# Fitting a nanobody to a strand and its flanking helices on YtxJ

This site on the bacillithiol system protein YtxJ from Robiginitalea mixes charged side chains, exposed backbone and scattered hydrophobic residues. A binder must cover the nonpolar patches while replacing the hydrogen bonds that polar groups otherwise make with water. All structures and outcomes here come from computed predictions, not from measurements.

Target sequence: MKLGSLFKSGRGDKPVFPWKPLNQEEQLEQLLQDSADRPQVVFKHSTRCGISSMMLRRFENIWINEEGADFYYLDLISFRGLSAMIADKSGVRHESPQVLIFENGQVKAVASHSAIGELSL

Starting nanobody: QVQLVESGGGLVQAGGSLRLSCAASGSISSTYSMGWYRQAPGKQRELVATIYAGGSTLYADSVKGRFTISRDNAKNTVYLQMNSLKPEDTAVYYCRHTEPGRLRGKSYWGQGTQVTVSS

A model of the two together, with the target as the first chain:
């Protein structure tokens, strides 16, 4: 295993969490198909909510080294339509913040609010 | 506890059709998704089709236009209509029901039904 931190810039930058922005309907269809091969994790975030911001940072710290899944960030303020589609496809009531894990085209796990910190693959 | 029973498999010539059924027993909610999966010998189980709580569907690219998933919530049954079958569709077909849970959901699989497509 190689330590990427040995070759980081000299500016003291922290590792950047590998978020994929979820901002198009086609991406939701694709991630559901991709979930047959790798878990797909969607973090629904409200930028105007302190609990959502706190849980986002906690999620990033816990999951930064997970390489077995793909991670999507959904901005709930900007993309309300996608949030509604996720609720429709998952059968899970929308909450904020909320994380959903998709496997094999279906929702396997969901956590909202402080429960996000207890989530695992 | 949910039990899933698949039926409708069999031997069919290429170009033919089959209709699979998956009956669920026990306590299930029509608000959860149901899906069909298949596994050919020596291969990984793969998604075929899913029907979501709201009625929207998802299909694997290899079956789009040929297979149709549908659900009868009153009978707790999901169907897979398979048309224009190809030898590559030969597999054991499994029904899956997933109940999302707080932290970790529950998944239920049927025992499978064999579909064999001869050339």
């Amino acid at each position: 295993m190689k330590l990427g931190s040995l070759f980081k810039s000299g500016r003291g930058d922290k590792p950047v969490f590998p978020w994929k922005p979820l901002n198009q309907e086609e991406q939701l269809e694709q991630l559901l198909q991709d979930s047959a091969d790798r878990p797909q994790v969607v973090f629904k975030h409200s930028t105007r909510c302190g609990i959502s911001s706190m849980m986002l940072r906690r999620f990033e710290n816990i999951w930064i080294n997970e390489e077995g899944a793909d991670f999507y960030y959904l901005d709930l303020i900007s993309f309300r339509g996608l949030s509604a589609m996720i609720a429709d496809k998952s059968g899970v009531r929308h909450e904020s913040p909320q994380v959903l894990i998709f496997e094999n085209g279906q929702v396997k796990a969901v956590a909202s609010h402080s429960a996000i910190g207890e989530l695992s693959l | 506890q949910v039990q899933l029973v698949e039926s409708g498999g069999g031997l069919v010539q290429a170009g033919g059709s089959l209709r699979l059924s998956c009956a669920a027993s026990g306590s299930i909610s029509s608000t959860y998704s149901m899906g069909w999966y298949r596994q050919a010998p020596g291969k990984q189980r793969e998604l075929v089709a899913t029907i979501y709580a709201g009625g929207s569907t998802l299909y694997a690219d290899s079956v789009k236009g040929r297979f149709t998933i549908s659900r009868d919530n009153a009978k707790n049954t999901v169907y897979l209509q398979m048309n224009s079958l190809k030898p590559e569709d030969t597999a054991v077909y499994y029904c899956r029901h997933t109940e999302p849970g707080r932290l970790r959901g529950k998944s239920y699989w049927g025992q499978g039904t064999q579909v064999t497509v001869s050339s």

Numbering is sequential along each chain, not by an antibody scheme. Each round makes replacements in the incumbent, the best binder so far.

## CDR2 and the target helices

Round 1 combines L58Y and R104L, and the variant is predicted to bind more weakly. Binder Leu58 rests against target Leu32 and Gln33, while Arg104 only grazes target Lys108, Ala109 and Ser120. The variant cannot be placed reliably, so its contacts are unknown, and the starting design stays.

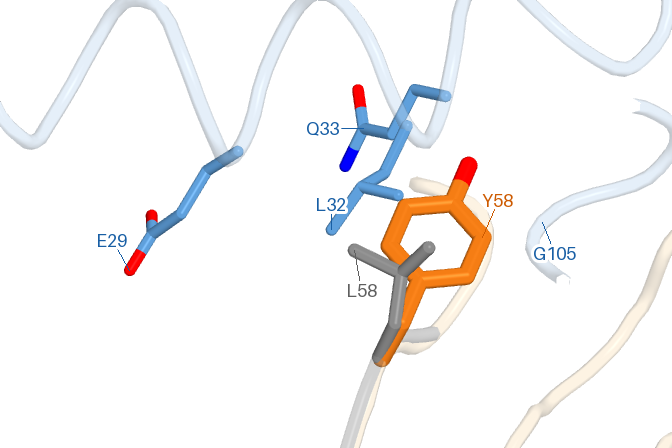
L58Y overlaid on the earlier pose, with the old side chain gray, the new one orange, and target Glu29, Leu32, Gln33 and Gly105 blue. Each close-up shows one of several predicted models, with close polar atoms joined by dashes; the description keeps to bonds found in a majority of the models.

With S56T, round 2 is predicted to bind more weakly. Binder Ser56 hydrogen-bonds to target Lys89. Threonine keeps the hydroxyl but adds a methyl branch that may fit poorly, although no dependable pose is available to show this.

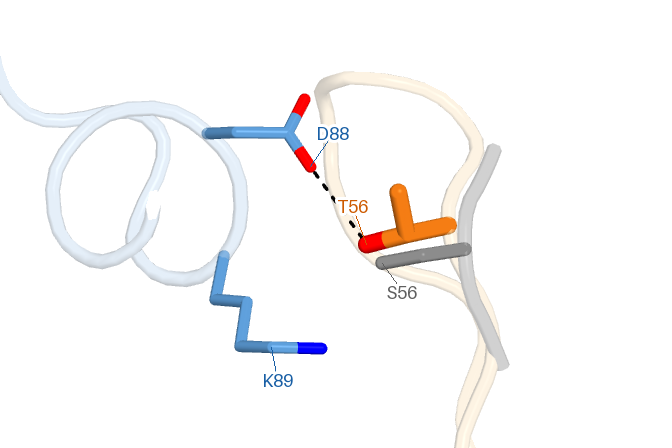
S56T beside target Asp88 and Lys89.

Round 3 pairs T31D with Y52F and is predicted to bind more weakly. Binder Thr31 brushes target Gly91, and Tyr52 lies against target Lys89 and Gly105, hydrogen-bonding to the latter's backbone. Phenylalanine lacks the hydroxyl for that bond, but the new pose is uncertain and the aspartate could also be responsible.

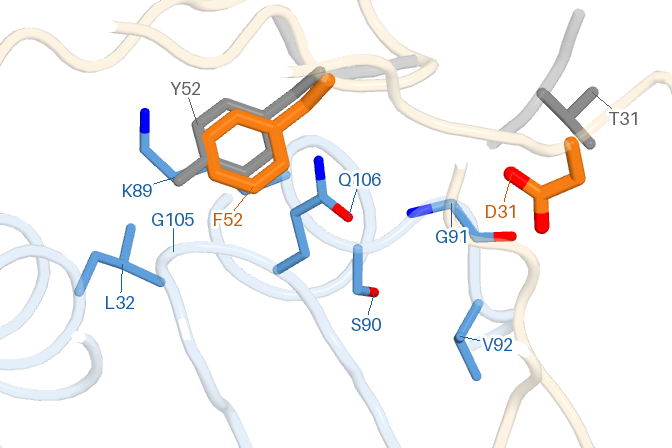
Y52F and T31D on the earlier pose, near target Lys89, Gly91 and Gly105.

## Around target Ser90 and Gly91

Round 4 introduces S33L and K106S, giving a new incumbent that is predicted to bind far more tightly. Binder Ser33 contacts target Gln106, whereas Leu33 also reaches target Ser90. Binder Tyr52 gains contact with target Leu32 and Pro100 with target Gly91, while Thr98 loses its packing against target Gln106. Leucine plausibly fills space that serine leaves open. Binder position 106 has no steady contact before or after, but its contribution cannot be separated.

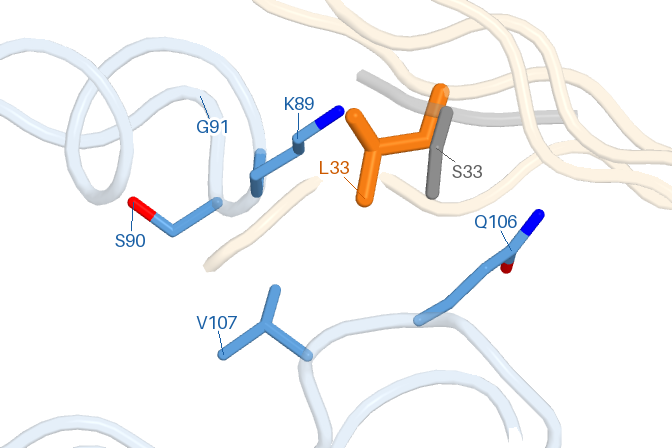
S33L among target Ser90, Gln106 and Val107.

A53F, in round 5, leaves predicted binding about the same. Both residues share a backbone hydrogen bond with target Asp88. The ring adds contact with target Gly91, perhaps offset by binder Leu33 losing target Gln106. The incumbent keeps Ala53.

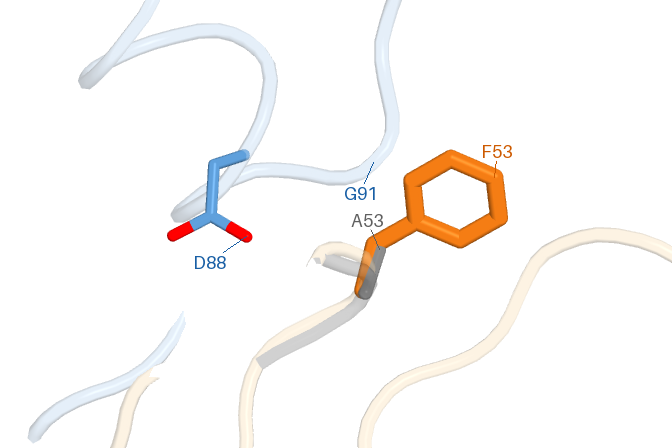
A53F with target Asp88 and Gly91.

## The CDR3 and CDR2 contact patches

Round 6 makes R104L alone and is predicted to bind far more weakly. Binder Arg104 sits near the like charge of target Lys108, and leucine only skims target Lys108 and Ala109. Binder Pro100 loses target Gly91, while Arg96 gains a hydrogen bond to the target Glu103 backbone and Thr98 regains packing against target Gln106. Removing a repulsion might be expected to help, so the contacts do not readily explain the loss.

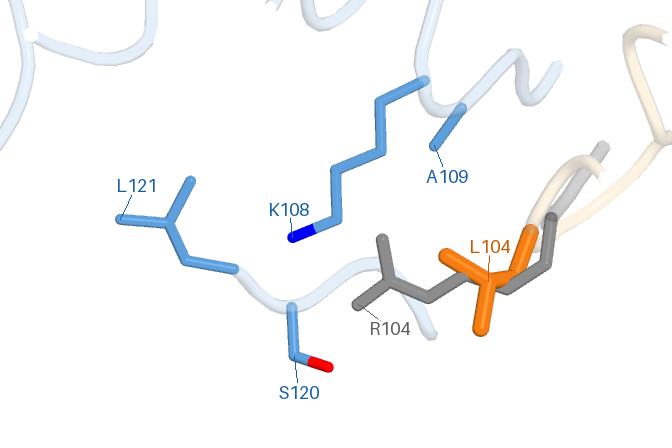
R104L near target Lys108, Ala109 and Ser120.

In round 7, Y52H and R102P yield a variant predicted to bind far more weakly. Binder Tyr52 now spans target Leu32, Asp88, Lys89 and Gly105, while Arg102 lightly meets target Val110 and Ala115. Histidine may be too short for the bond to Gly105, and proline may constrain CDR3, but the model gives no trustworthy arrangement to check.

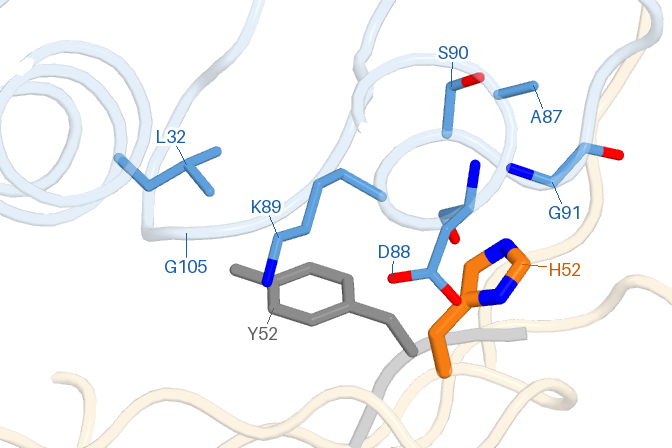
Y52H on the earlier pose, among target Leu32, Asp88, Lys89 and Gly105.

Y59G and L103F follow in round 8, and the design is predicted to bind much more weakly. Binder position 59 keeps its backbone hydrogen bond to target Gln33. Binder Leu103 pairs its backbone with target Val110 and contacts target Glu118 and Leu119, whereas Phe103 retains only Glu118. The ring may displace the loop, though glycine could also loosen CDR2.

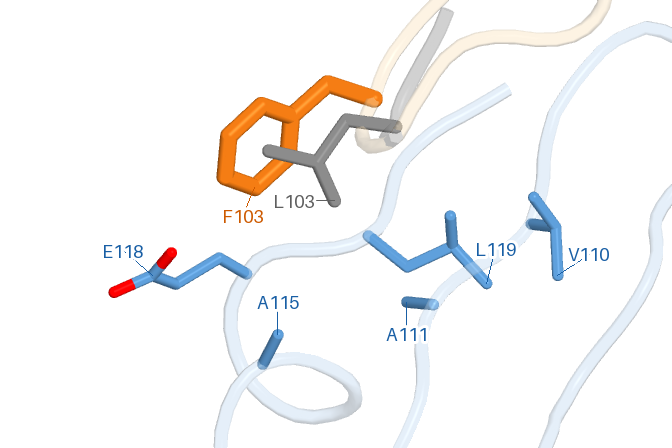
L103F beside target Val110, Glu118 and Leu119.

Round 9, with P100S and R104I, is predicted to bind far more weakly. Binder Pro100 covers target Gly91, Val92 and Val107, a nonpolar patch that probably suits proline better than serine. Isoleucine removes the arginine near target Lys108, whose replacement alone is costly in round 6. The new contacts remain unresolved.

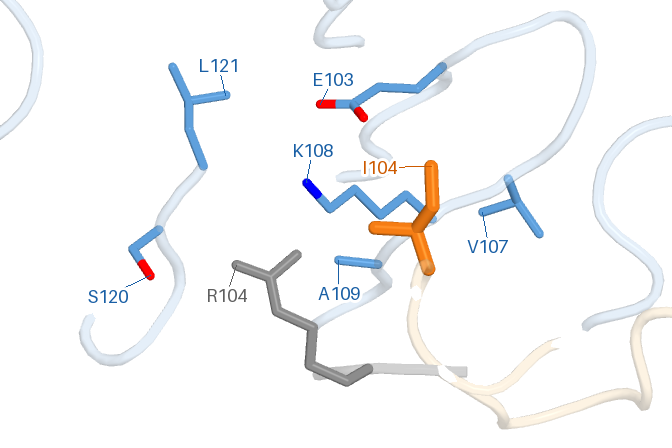
R104I on the earlier pose, near target Val107, Lys108 and Ala109.

Combining L58T and R96I in round 10 gives a design predicted to bind far more weakly. Binder Leu58 leans on target Leu32 and Gln33, and Arg96 on target Gln106. The shorter, beta-branched replacements may not reach these partners, although no reliable pose confirms it.

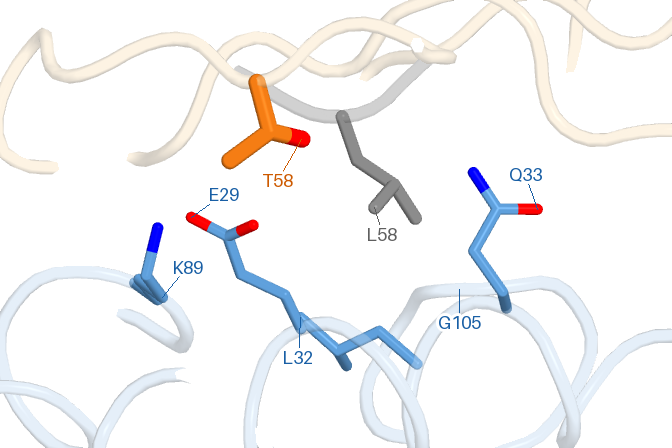
L58T with target Glu29, Leu32 and Gln33.

Round 11 brings G54D and L58Y and is predicted to bind much more weakly. The backbone of binder Gly54 hydrogen-bonds to target Asp88, so aspartate could put two negative charges together. Tyrosine may be too bulky where leucine meets target Leu32 and Gln33, consistent with round 1. The variant's placement is uncertain, and neither effect is isolated.

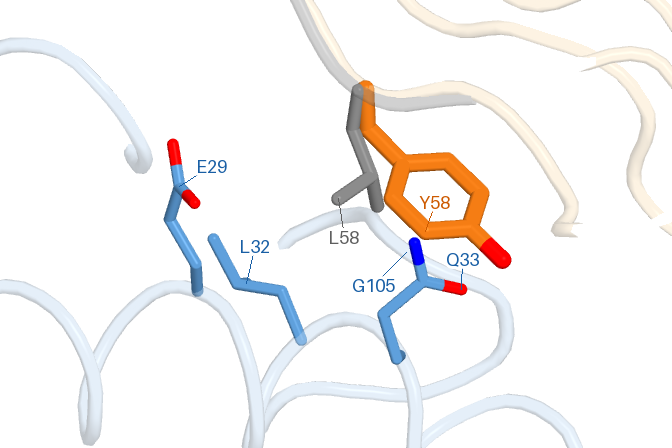
L58Y on the earlier pose, facing target Glu29, Leu32 and Gln33.

With L33A and R102K, round 12 is predicted to bind far more weakly. Binder Ala33 keeps target Gln106 but loses Ser90, while Lys102 trades arginine's marginal contacts for a salt bridge to target Glu118. Packing against target Gln106 shifts from binder Thr50 to Thr98, and against target Gly91 from binder Pro100 to Tyr32. Lost bulk at position 33 may outweigh the salt bridge, which would agree with round 4.

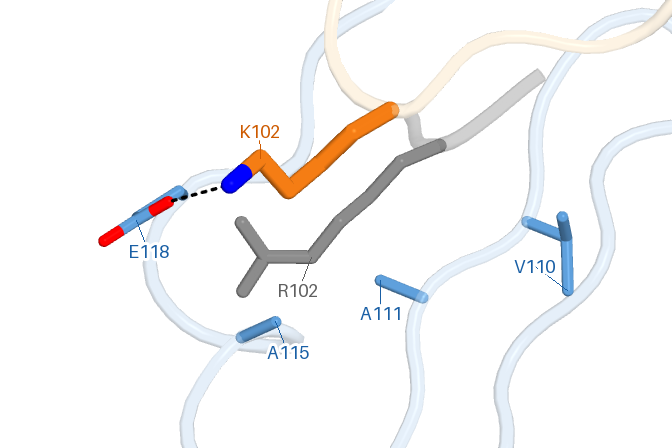
R102K near target Val110, Ala115 and Glu118, with the old binder overlaid on the new pose.

## The target's strand and loop backbone

G105S, in round 13, is predicted to bind more tightly and joins the incumbent. Binder Gly105 already pairs with the backbone of target Lys108. Serine keeps that bond, nestles against Lys108 and adds hydrogen bonds to the backbone of target Val107 and Lys108. A small polar side chain appears to suit this exposed strand.

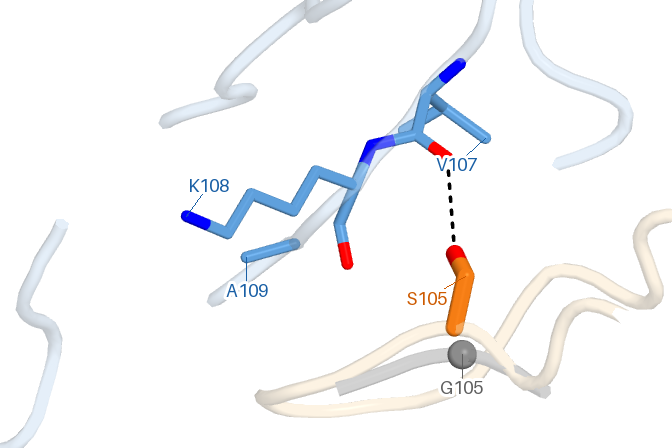
G105S along target Val107, Lys108 and Ala109.

Round 14 couples Y52V with R102K and is predicted to bind far more weakly. Binder Tyr52 contacts target Leu32 and Lys89 and bonds to the Gly105 backbone, while Arg102 only brushes target Val110. No convincing pose emerges, but losing tyrosine's reach and hydroxyl is an explanation that also fits rounds 3 and 7.

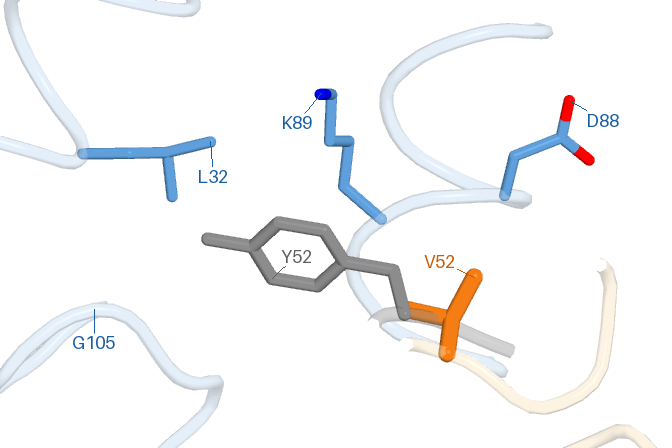
Y52V on the earlier pose, with target Leu32, Lys89 and Gly105.

In round 15, T31N and R102N produce a design predicted to bind more tightly, and both are carried forward. Binder Asn31 keeps threonine's contact with target Gly91 and adds a hydrogen bond to its backbone. Asn102, like arginine, scarcely meets target Val110. Target Glu29 gains contact with binder Leu58 and a salt bridge with binder Lys64, while binder Pro100 loses target Val92 and Val107, and Ser105 its bond to Val107. The Asn31 bond may help, but neither replacement is tested alone.

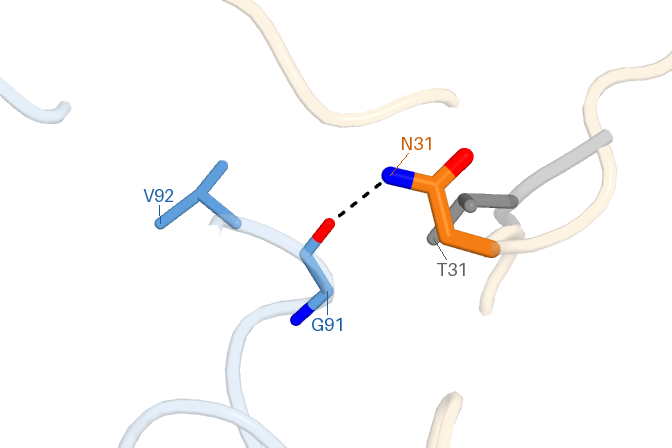
T31N beside target Gly91 and Val92.

Round 16 makes S105K, which is predicted to bind more weakly. Like serine, binder Lys105 touches target Lys108 and pairs with its backbone. It adds contact with target Val107, which binder Leu33 loses. Crowding or repulsion from target Lys108 may be the cause, and the incumbent keeps serine.

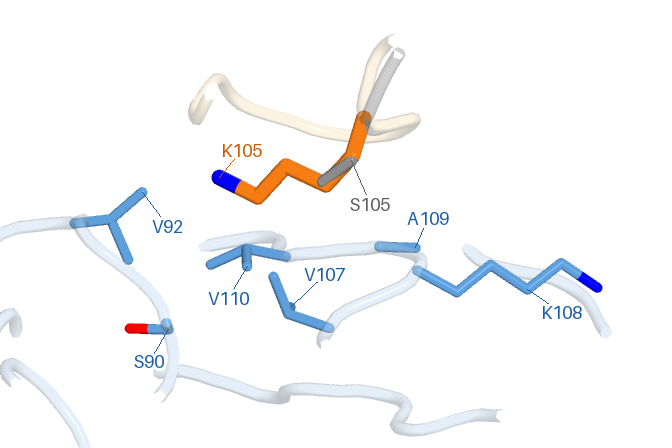
S105K near target Val92, Val107 and Lys108.

## The whole interface

The best design is that of round 15, carrying T31N, S33L, R102N, G105S and K106S. It is predicted to bind far more tightly than the start, with a confidently modelled interface.

Final sequence: QVQLVESGGGLVQAGGSLRLSCAASGSISSNYLMGWYRQAPGKQRELVATIYAGGSTLYADSVKGRFTISRDNAKNTVYLQMNSLKPEDTAVYYCRHTEPGNLRSSSYWGQGTQVTVSS

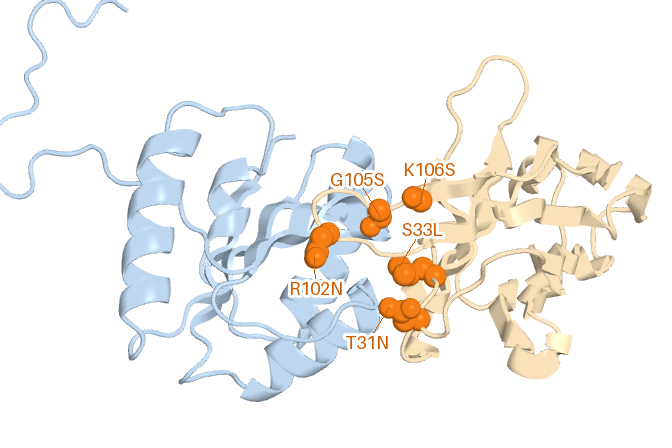
The final complex, with the target pale blue, the binder pale orange and the side chains that differ from the start as orange spheres.

The predictions favor a binder that hydrogen-bonds to the target's backbone and places moderately sized nonpolar side chains alongside. In CDR1, that means asparagine at 31 for target Gly91 and leucine at 33 against target Gln106 and Val107. In CDR2, they favor Tyr52 for its ring and hydroxyl, small Gly54 and Ser56 beside target Asp88, and Leu58 against the helix bearing target Leu32. In CDR3, they favor Pro100 by target Gly91, with Leu103 and a small, polar Ser105 pairing with the target strand. Binder Arg96 and Thr98 supply hydrogen bonds to target Gln106.

Single replacements argue against threonine at 56, lysine at 105 and leucine in place of Arg104, although that arginine's role is unexplained. Paired replacements suggest, less certainly, avoiding the loss of Tyr52, a small residue at 33, an acid at 54, and aromatic rings at 58 or 103.